# An antibody Fv against a Chloroflexota DNA alkylation repair enzyme

The starting design is an antibody Fv that sits on its target, a DNA alkylation repair enzyme from Chloroflexota, across the C-terminal helix and a neighboring helical stretch.

Starting design: VH: QVQLQQSGAEVKKPGESLKISCEASGYDLTDFVLGWVRQMPGKGLEWMGIIAIDDSETRYSPPFQGQVTITADRSITTAYLEWSSLKASDTAMYYCARPPVGYDPNYEAPWGQGTLVTVSS VL: DIQMTQSPDSLAVSLGERATINCESSQTFDPSNFGNNFLAWYQQKPGQPPKLLISWVSDRQSGVPDRFSGSGSGTSFTLTISSLQAEDVAVYYCQQLHNGIFTFGQGTRLEIK

Target: MNLFEKLPLAYKKAVEWSSRNEEFVKRAGFTLMSRLAVSDKKAEDEKFVEFFPCIKKESADSRNYVKKAVNWALRQIGKRNLNLNKMVIKVGEEIYSLDSKSARWIASDALRELKSEKLLVFKN

The two are predicted to dock like this:
């Protein structure tokens, strides 16, 4: 069953799974946010803005697979369009200010890509 | 602080080729993009196209596609604008510029000083 | 092709008065495009290269006096000079980015009345 046939449920599951403590379930939640950001071309920005609280909260989770999945979600949402790009840069700056090594890495890595001139000029 | 230095003024005849340059300097020049802008005498600004310095990816504004060639030399952070056969209508001031897209408070979007190209028989 | 239309083409304003320049884009807002929220304003004085004043609709560049402000959304944007100074005599251009293509408006000449 493909993602497009289950889109409304997928948005709910992404939030639900990202709140779980089990490493691979939490990773799956953020991975699903990333895939939705890539594949759901028609989604309104508000769908992804609703993920920001989860992303900020779980950026402090130091487990490697969770850390990378949170980073990937942040980056893919910020690459959808310029409006989300500007919002995600602000979210990344908030995450960078947290007292957490994982949060600082997630933010610094994402902001480097999301602020790049090539991304901003050439992407649509 | 990013600075853009262009090559000097040119006086040419119709049919001749020409290549003008724009050299970028400054620190932290990663993932750098430059564009070329034409201003015909007494006229407004026209964006011609852009190039990413690191891999030479280009994008031309439609009126300029096939009319000029934009290239780059990443080793000296230089972009070029080239005509294979100049026309009198190519007489203009040509600027290079860094696109104004950065969010960084220290982001600079400078313009080169301009290169005047005069094409007359 | 995006067209950027400025109004007026020329404007004469007394020193200390407000000057308003409008820019209208032919492109309807598309939330999936990077160009939809980007607009810049430039100032060009005689014999000089253009100077960036404002990016991202309203973000004033470093060193630009606070009398310059930008606003707008959708397809309609405005540059305002709240108290015109003699050094503000110039041609002003708006510029949009859409799909890797930058487009200038035709320019607005601002003079002292």
């Amino acid at each position: 069953m493909n993602l497009f046939e289950k889109l409304p449920l997928a948005y709910k599951k992404a939030v639900e799974w990202s709140s779980r403590n089990e490493e691979f379930v939490k990773r799956a939640g953020f991975t699903l946010m990333s895939r939705l950001a890539v594949s759901d071309k028609k989604a309104e920005d508000e769908k992804f803005v609703e993920f920001f609280p989860c992303i900020k909260k779980e950026s402090a989770d130091s487990r490697n697979y969770v850390k990378k999945a949170v980073n990937w979600a942040l980056r893919q949402i910020g690459k959808r369009n310029l409006n989300l790009n500007k919002m995600v840069i602000k979210v990344g700056e908030e995450i960078y200010s947290l007292d957490s090594k994982s949060a600082r890495w997630i933010a610094s890595d994402a902001l480097r890509e999301l602020k790049s001139e090539k991304l901003l000029v050439f992407k649509n | 602080q990013v600075q853009l230095q262009q090559s000097g003024a040119e006086v040419k005849k119709p049919g001749e080729s020409l290549k003008i340059s724009c050299e970028a300097s400054g620190y932290d020049l990663t993932d750098f993009v430059l564009g070329w802008v034409r201003q015909m005498p007494g006229k407004g600004l026209e964006w011609m196209g852009i190039i990413a310095i690191d891999d030479s990816e280009t994008r031309y504004s439609p009126p300029f596609q096939g009319q000029v060639t934009i290239t780059a030399d990443r080793s000296i952070t230089t972009a070029y604008l080239e005509w294979s056969s100049l026309k009198a209508s190519d007489t203009a001031m040509y600027y290079c510029a860094r696109p104004p897209v950065g969010y960084d408070p220290n982001y600079e979007a400078p313009w080169g000083q301009g290169t005047l190209v005069t094409v007359s028989s | 092709d995006i067209q950027m239309t400025q109004s007026p083409d020329s404007l004469a304003v007394s020193l200390g008065e407000r000057a308003t320049i409008n820019c209208e884009s032919s492109q309807t807002f598309d939330p999936s495009n990077f160009g939809n929220n980007f607009l810049a304003w430039y100032q060009q004085k005689p014999g000089q290269p253009p100077k960036l004043l404002i990016s991202w609709v309203s973000d004033r560049q470093s060193g630009v006096p606070d009398r310059f402000s930008g606003s707008g959304s959708g397809t309609s944007f405005t540059l305002t000079i709240s108290s015109l100074q003699a050094e503000d005599v110039a041609v002003y251009y708006c510029q949009q980015l859409h799909n890797g293509i930058f487009t200038f408006g035709q320019g607005t000449r601002l003079e002292i009345k």

Numbering is sequential along each chain; binder residues carry VH or VL, and all others are the target's. The structures are models, and every verdict rests on predicted interface scores rather than measured affinity.

VH Arg98 forms a salt bridge with Glu117, while VH Asp55 and VH Glu57 pair with Lys118. VH Val33 and VH Ile50 lie against Phe122, and VH Val101 against Leu120 and Val121. On the neighboring stretch, VH Tyr103 hydrogen-bonds to Asn85, and VL Phe34 and VL Trp56 cover Leu82. Each trial modifies, and is compared with, the best design so far, called the parent.

## Trial 1: VL p.Ser32Arg

VL Ser32, in CDR-L1, only grazes Arg80, Asn81 and Asn124. Arginine here scores above the parent and is carried forward. It makes no stable target contact in this model, so the contacts do not explain the gain.

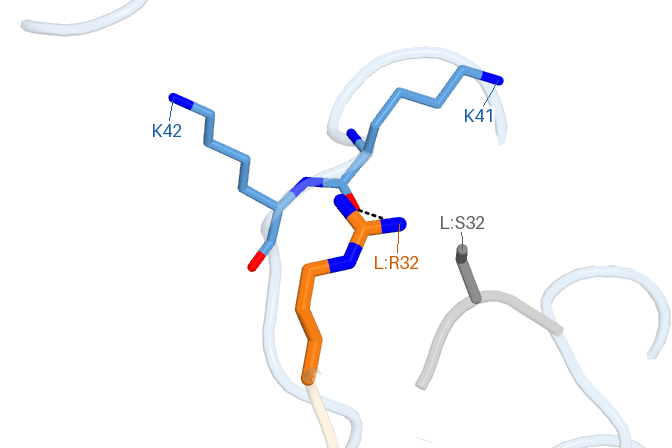
VL p.Ser32Arg with Lys41 and Lys42, the parent overlaid on the new pose, showing the old side chain in gray, the new in orange and target residues in blue. Dashes in these pictures mark polar contacts in a single prediction; only those that persist from model to model count as bonds in the text.

## Trial 2: VH p.Val33Lys, VH p.Tyr103Ile, VH p.Tyr107Lys

VH Val33, in CDR-H1, touches Phe122 and hydrogen-bonds through its backbone to Glu117. In CDR-H3, VH Tyr103 bonds to Asn85 and rests on Lys86, Ile89 and Leu120, while VH Tyr107 meets Glu117.

The combination is predicted to be harmful and is dropped. The variant cannot be placed reliably. Lysines might seem suited to Glu117, but lost packing may outweigh any attraction.

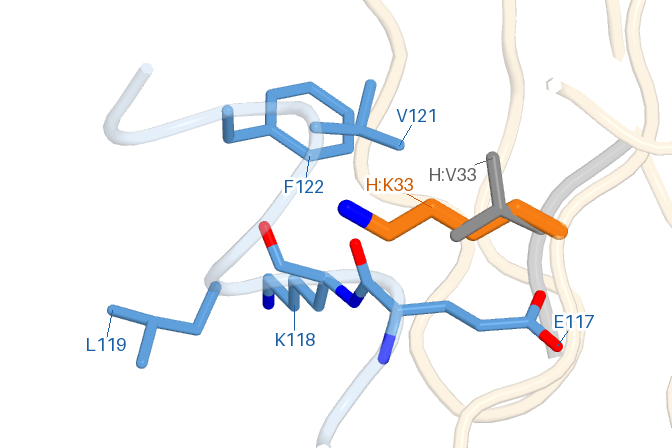
VH p.Val33Lys, overlaid on the parent's pose, with Glu117, Val121 and Phe122.

## Trial 3: VH p.Glu57Leu, VL p.Phe38Lys

VH Glu57, in CDR-H2, pairs with Lys118 and touches Phe122; VL Phe38, in CDR-L1, has no consistent contact. The variant is superior by the score and becomes the parent.

VH Leu57 gives up the salt bridge but stays on Phe122, and VL Lys38 reaches Leu120, while VH Ile50 loses Val121. Leucine plausibly suits the aromatic ring, and the lysine adds packing, but either change could account for the gain.

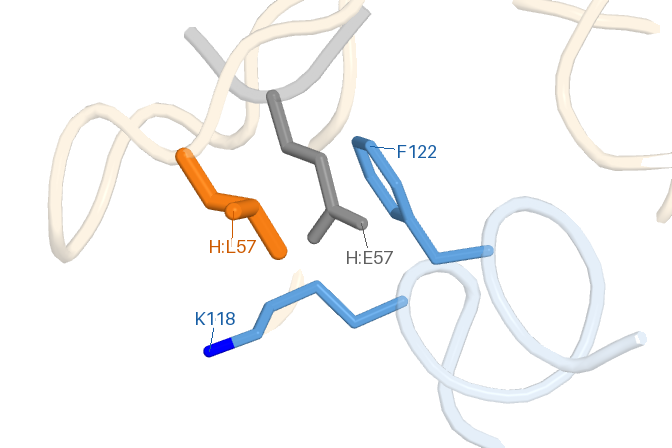
VH p.Glu57Leu with Lys118 and Phe122.

## Trial 4: VH p.Thr30Met, VH p.Val101Leu, VL p.Gly35Leu

VH Thr30, in CDR-H1, has no stable contact. VH Val101, in CDR-H3, sits against Glu117, Leu120 and Val121, and VL Gly35, in CDR-L1, brushes Lys123 and Asn124.

This variant scores far below the parent and is set aside. No dependable pose emerges. Larger side chains may crowd the target's C-terminal end, though the changes cannot be judged separately.

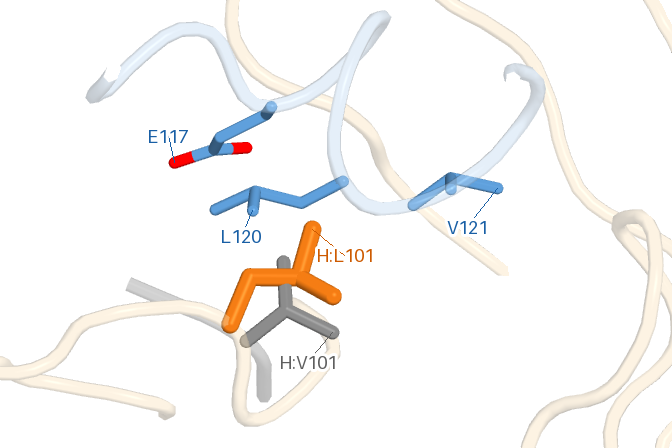
VH p.Val101Leu with Glu117, Leu120 and Val121.

## Trial 5: VH p.Ala52Glu, VL p.Gln61Lys, VL p.Gly100Lys

VH Ala52, in CDR-H2, touches Lys118. VL Gln61, in CDR-L2, has no regular partner, and VL Gly100, in CDR-L3, just reaches Val121. Together the changes are computed to be favorable, and all are kept.

VH Glu52 lies against Lys118 and Phe122, while VL Lys61 remains unengaged. VL Lys100 rests on Phe122 and hydrogen-bonds to its backbone and to Asn124. VL Gly35 and VL Lys38 now bond to the Leu120 backbone, although some contacts go, including a salt bridge from VH Asp54 to Lys118. The new hydrogen bonds may secure the target's tail, since a lysine's long chain can pack while its amine reaches an exposed carbonyl.

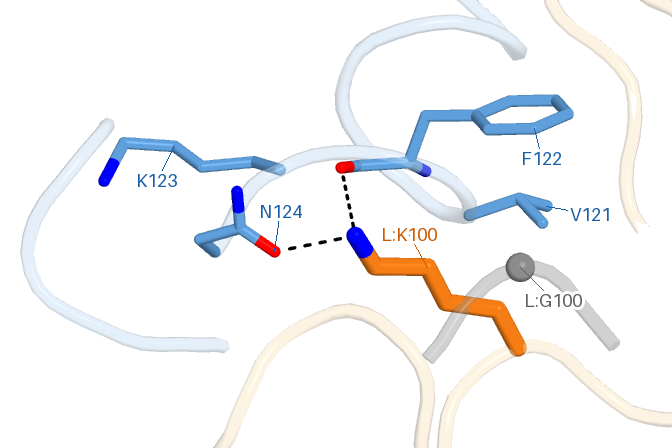
VL p.Gly100Lys with Val121, Phe122, Lys123 and Asn124.

## Trial 6: VH p.Val101His, VH p.Tyr107Lys, VL p.Lys100Trp

VH Val101 touches Glu117 and Val121, VH Tyr107 hydrogen-bonds to Glu117, and VL Lys100 holds Phe122 and Asn124. Replacing them is predicted to be strongly deleterious, so the parent stays.

The modelled placement is uncertain. Rigid rings may fit poorly where valine and a flexible lysine sat, and removing the tyrosine may add to the cost.

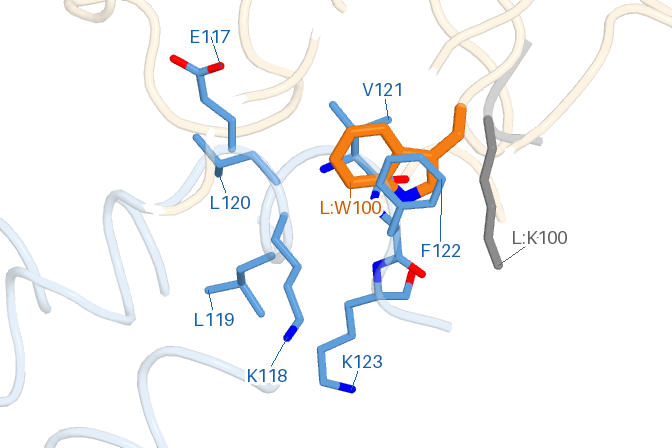
VL p.Lys100Trp, overlaid on the parent's pose, with Glu117 through Lys123.

## Trial 7: VL p.Arg32Lys, VL p.Asp59Thr

In the current parent, VL Arg32 forms a salt bridge with Asp45, touches Asn81 and shares a backbone hydrogen bond with Leu82. VL Asp59, in CDR-L2, has no stable contact. The pair is predicted to be neutral and is not adopted.

VL Lys32 keeps those interactions and also touches Asn83, while VL Thr59 stays unengaged. Either positive side chain appears able to serve Asp45.

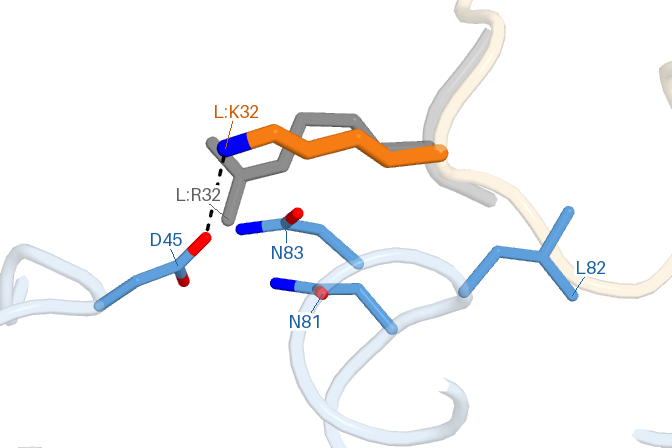
VL p.Arg32Lys with Asp45, Asn81, Leu82 and Asn83.

## Trial 8: VL p.Lys38Leu

VL Lys38 lies against Leu120 and hydrogen-bonds to its backbone. With this change alone, the design is far inferior by the score, and lysine is retained.

VL Leu38 makes no lasting contact. VH Val101 regains Leu120, but VL Arg32, VL Gly35 and VL Lys100 lose their bonds to the target backbone. Leucine's side chain cannot donate a hydrogen bond, and the wider losses suggest that the lysine helps position the light-chain loops.

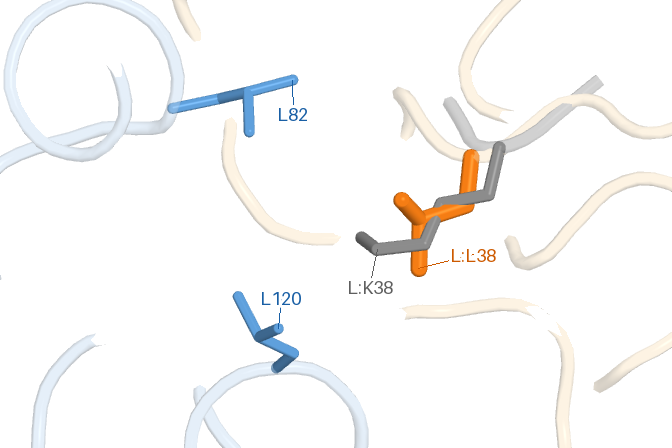
VL p.Lys38Leu with Leu82 and Leu120.

## Trial 9: VH p.Val101Thr, VL p.Asn33Pro, VL p.Phe34Leu

VH Val101 meets Glu117 and Val121. In CDR-L1, VL Asn33 grazes Leu82, and VL Phe34 nestles among Lys79, Asn81, Leu82, Asn85, Leu119, Leu120 and Lys123. The set is computed to be highly unfavorable and is discarded.

Without a trustworthy pose, the cause is conjecture: leucine may underfill the ring's site, proline may distort the loop, or threonine may be too polar beside Val121.

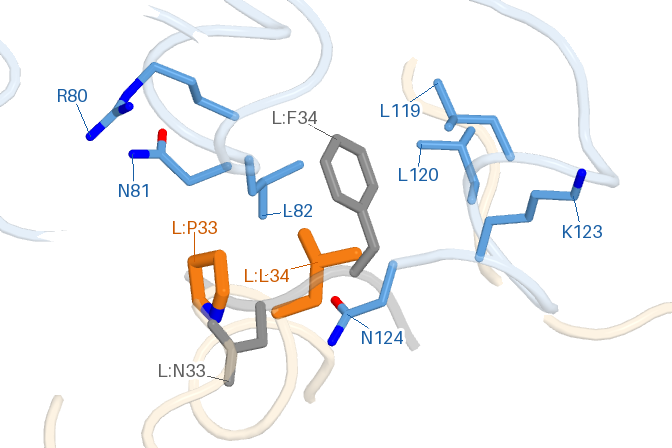
VL p.Phe34Leu and VL p.Asn33Pro with Asn81, Leu82, Leu119, Leu120 and Lys123.

## Trial 10: VH p.Tyr103Ile, VL p.Arg32Lys, VL p.Gly35Pro

VH Tyr103 bonds to Asn85 and covers Lys86, Ile89 and Leu120. VL Arg32 pairs with Asp45, and VL Gly35 bonds to Leu120 backbone to backbone. The variant scores far below the parent, which stands.

Its pose is unresolved. Lysine was tolerated in trial 7, so suspicion falls on isoleucine, which lacks tyrosine's reach and hydroxyl, and proline, which restricts the backbone and has no amide hydrogen.

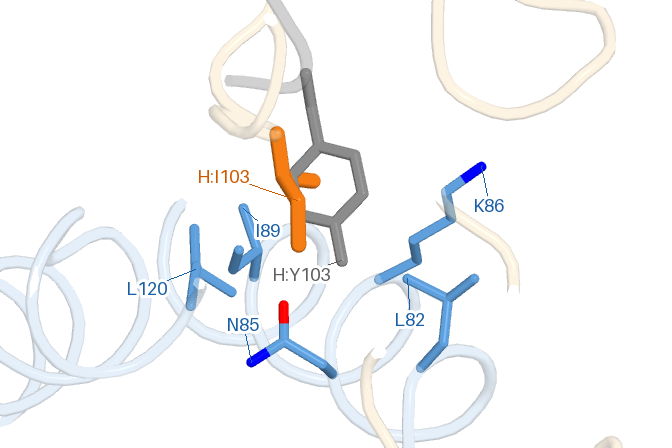
VH p.Tyr103Ile with Asn85, Lys86, Ile89 and Leu120.

## Trial 11: VH p.Leu57Glu, VH p.Tyr103Ile, VL p.Arg32Lys

VH Leu57 rests on Lys118 and Phe122, VH Tyr103 engages the Asn85 patch, and VL Arg32 meets Asp45. These changes are predicted to be very harmful, and none is kept.

Again there is no reliable placement. Every variant with VH Ile103 has fared poorly, which suggests the tyrosine matters, though restoring VH Glu57 may also contribute.

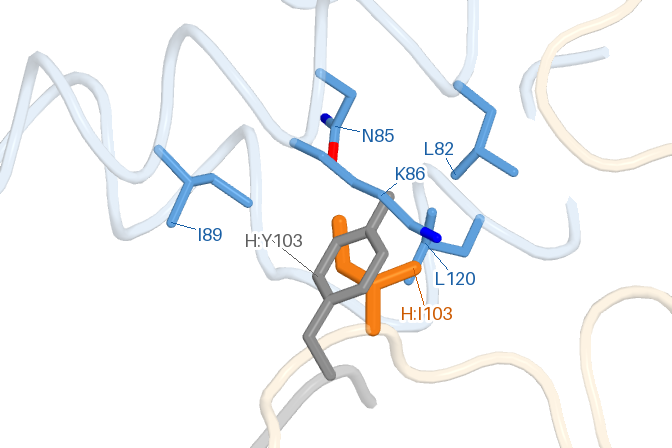
VH p.Tyr103Ile with Leu82, Asn85, Lys86, Ile89 and Leu120.

## Trial 12: VL p.Arg32His, VL p.Phe102Leu

VL Arg32 contacts Asp45, Asn81 and Leu82, whereas VL Phe102, in CDR-L3, now has no consistent partner. By the score, the variant is greatly inferior, and the parent remains.

VL His32 only brushes Asp45 and Asn81, and VL Leu102 is unengaged. The hydrogen bonds from VH Tyr107 to Glu117 and VL Gly35 to Leu120 disappear. Histidine, shorter and mostly uncharged, probably cannot sustain the salt bridge; the leucine could also disturb packing within the Fv.

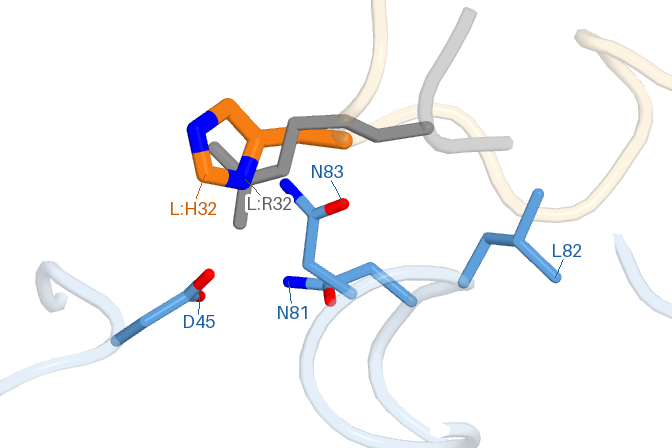
VL p.Arg32His with Asp45, Asn81, Leu82 and Asn83.

## Trial 13: VL p.Arg32Tyr, VL p.Asn33Asp

VL Arg32 supplies the charge facing Asp45, and VL Asn33 lightly touches Leu82. The pair is computed to be strongly unfavorable and is dropped.

VL Tyr32 keeps the Leu82 backbone bond and touches Asn83, but the salt bridge is gone. VL Asp33 still grazes Leu82, while VL Gly35 and VL Lys100 lose their bonds to the target backbone. A more negative loop likely suits the area around Asp45 poorly.

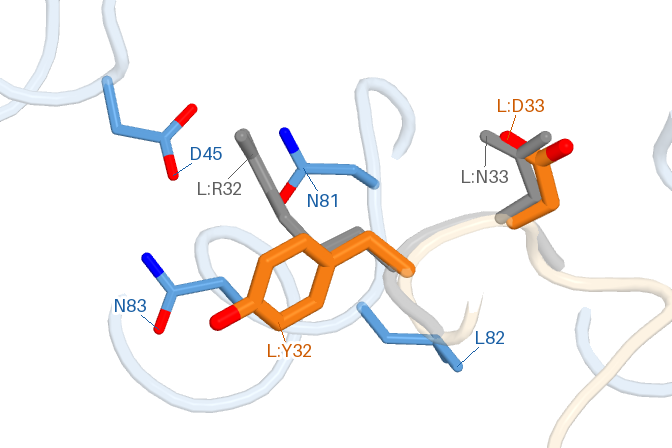
VL p.Arg32Tyr and VL p.Asn33Asp with Asp45, Asn81, Leu82 and Asn83.

## Trial 14: VH p.Phe32Tyr, VL p.Phe34Met, VL p.Lys100Gly

VH Phe32, in CDR-H1, skims Glu117. VL Phe34 spans the Leu82 and Leu120 regions, and VL Lys100 holds Phe122 and Asn124. The combination is predicted to be severely deleterious, leaving the parent in place.

VH Tyr32 still skims Glu117, VL Met34 retains only Leu82, and VL Gly100 makes a backbone bond with Val121 instead. VL Arg32 also loses its salt bridge. Removing both the ring and the lysine probably loosens the light chain's modelled hold, though their shares are unknown.

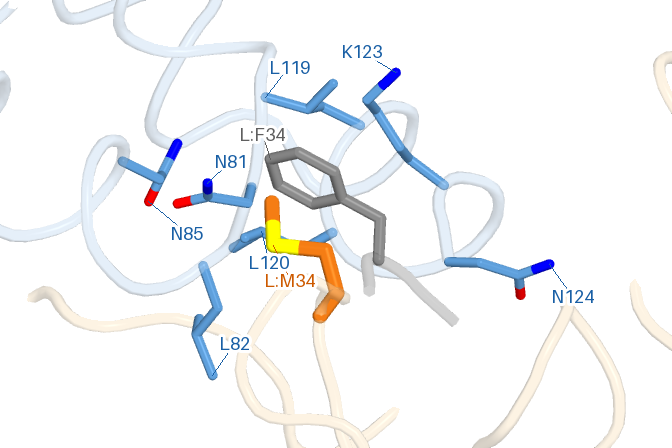
VL p.Phe34Met with Asn81, Leu82, Asn85, Leu119, Leu120 and Lys123.

## The final design and what the target wants

The best design comes from trial 5 and scores far above the start, with a confidently predicted interface. It carries VH p.Ala52Glu, VH p.Glu57Leu, VL p.Ser32Arg, VL p.Phe38Lys, VL p.Gln61Lys and VL p.Gly100Lys.

Final design: VH: QVQLQQSGAEVKKPGESLKISCEASGYDLTDFVLGWVRQMPGKGLEWMGIIEIDDSLTRYSPPFQGQVTITADRSITTAYLEWSSLKASDTAMYYCARPPVGYDPNYEAPWGQGTLVTVSS VL: DIQMTQSPDSLAVSLGERATINCESSQTFDPRNFGNNKLAWYQQKPGQPPKLLISWVSDRKSGVPDRFSGSGSGTSFTLTISSLQAEDVAVYYCQQLHNKIFTFGQGTRLEIK

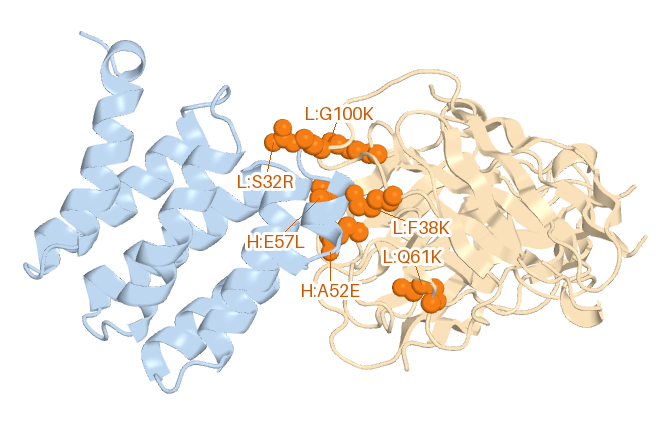
The final complex, with the target in pale blue, the binder in pale orange and the changed side chains as orange spheres.

The predictions favor long hydrogen-bond donors facing the target's C-terminal backbone: VL Lys38 at Leu120, supported by an isolated change, and VL Lys100 at Phe122. They also favor arginine or lysine at VL position 32, opposite Asp45.

Combined changes point, less certainly, to aromatic rings at VL Phe34 and VH Tyr103, compact VH Val101 against Val121, and nonpolar VH Leu57 on Phe122. The best model also keeps VH Arg98 and VH Tyr107 on Glu117, and VH Asp55 on Lys118.

The predictions disfavor leucine at VL position 38, along with combinations that remove those rings, strip the positive charge facing Asp45, or enlarge VL Gly35 or VH Val101.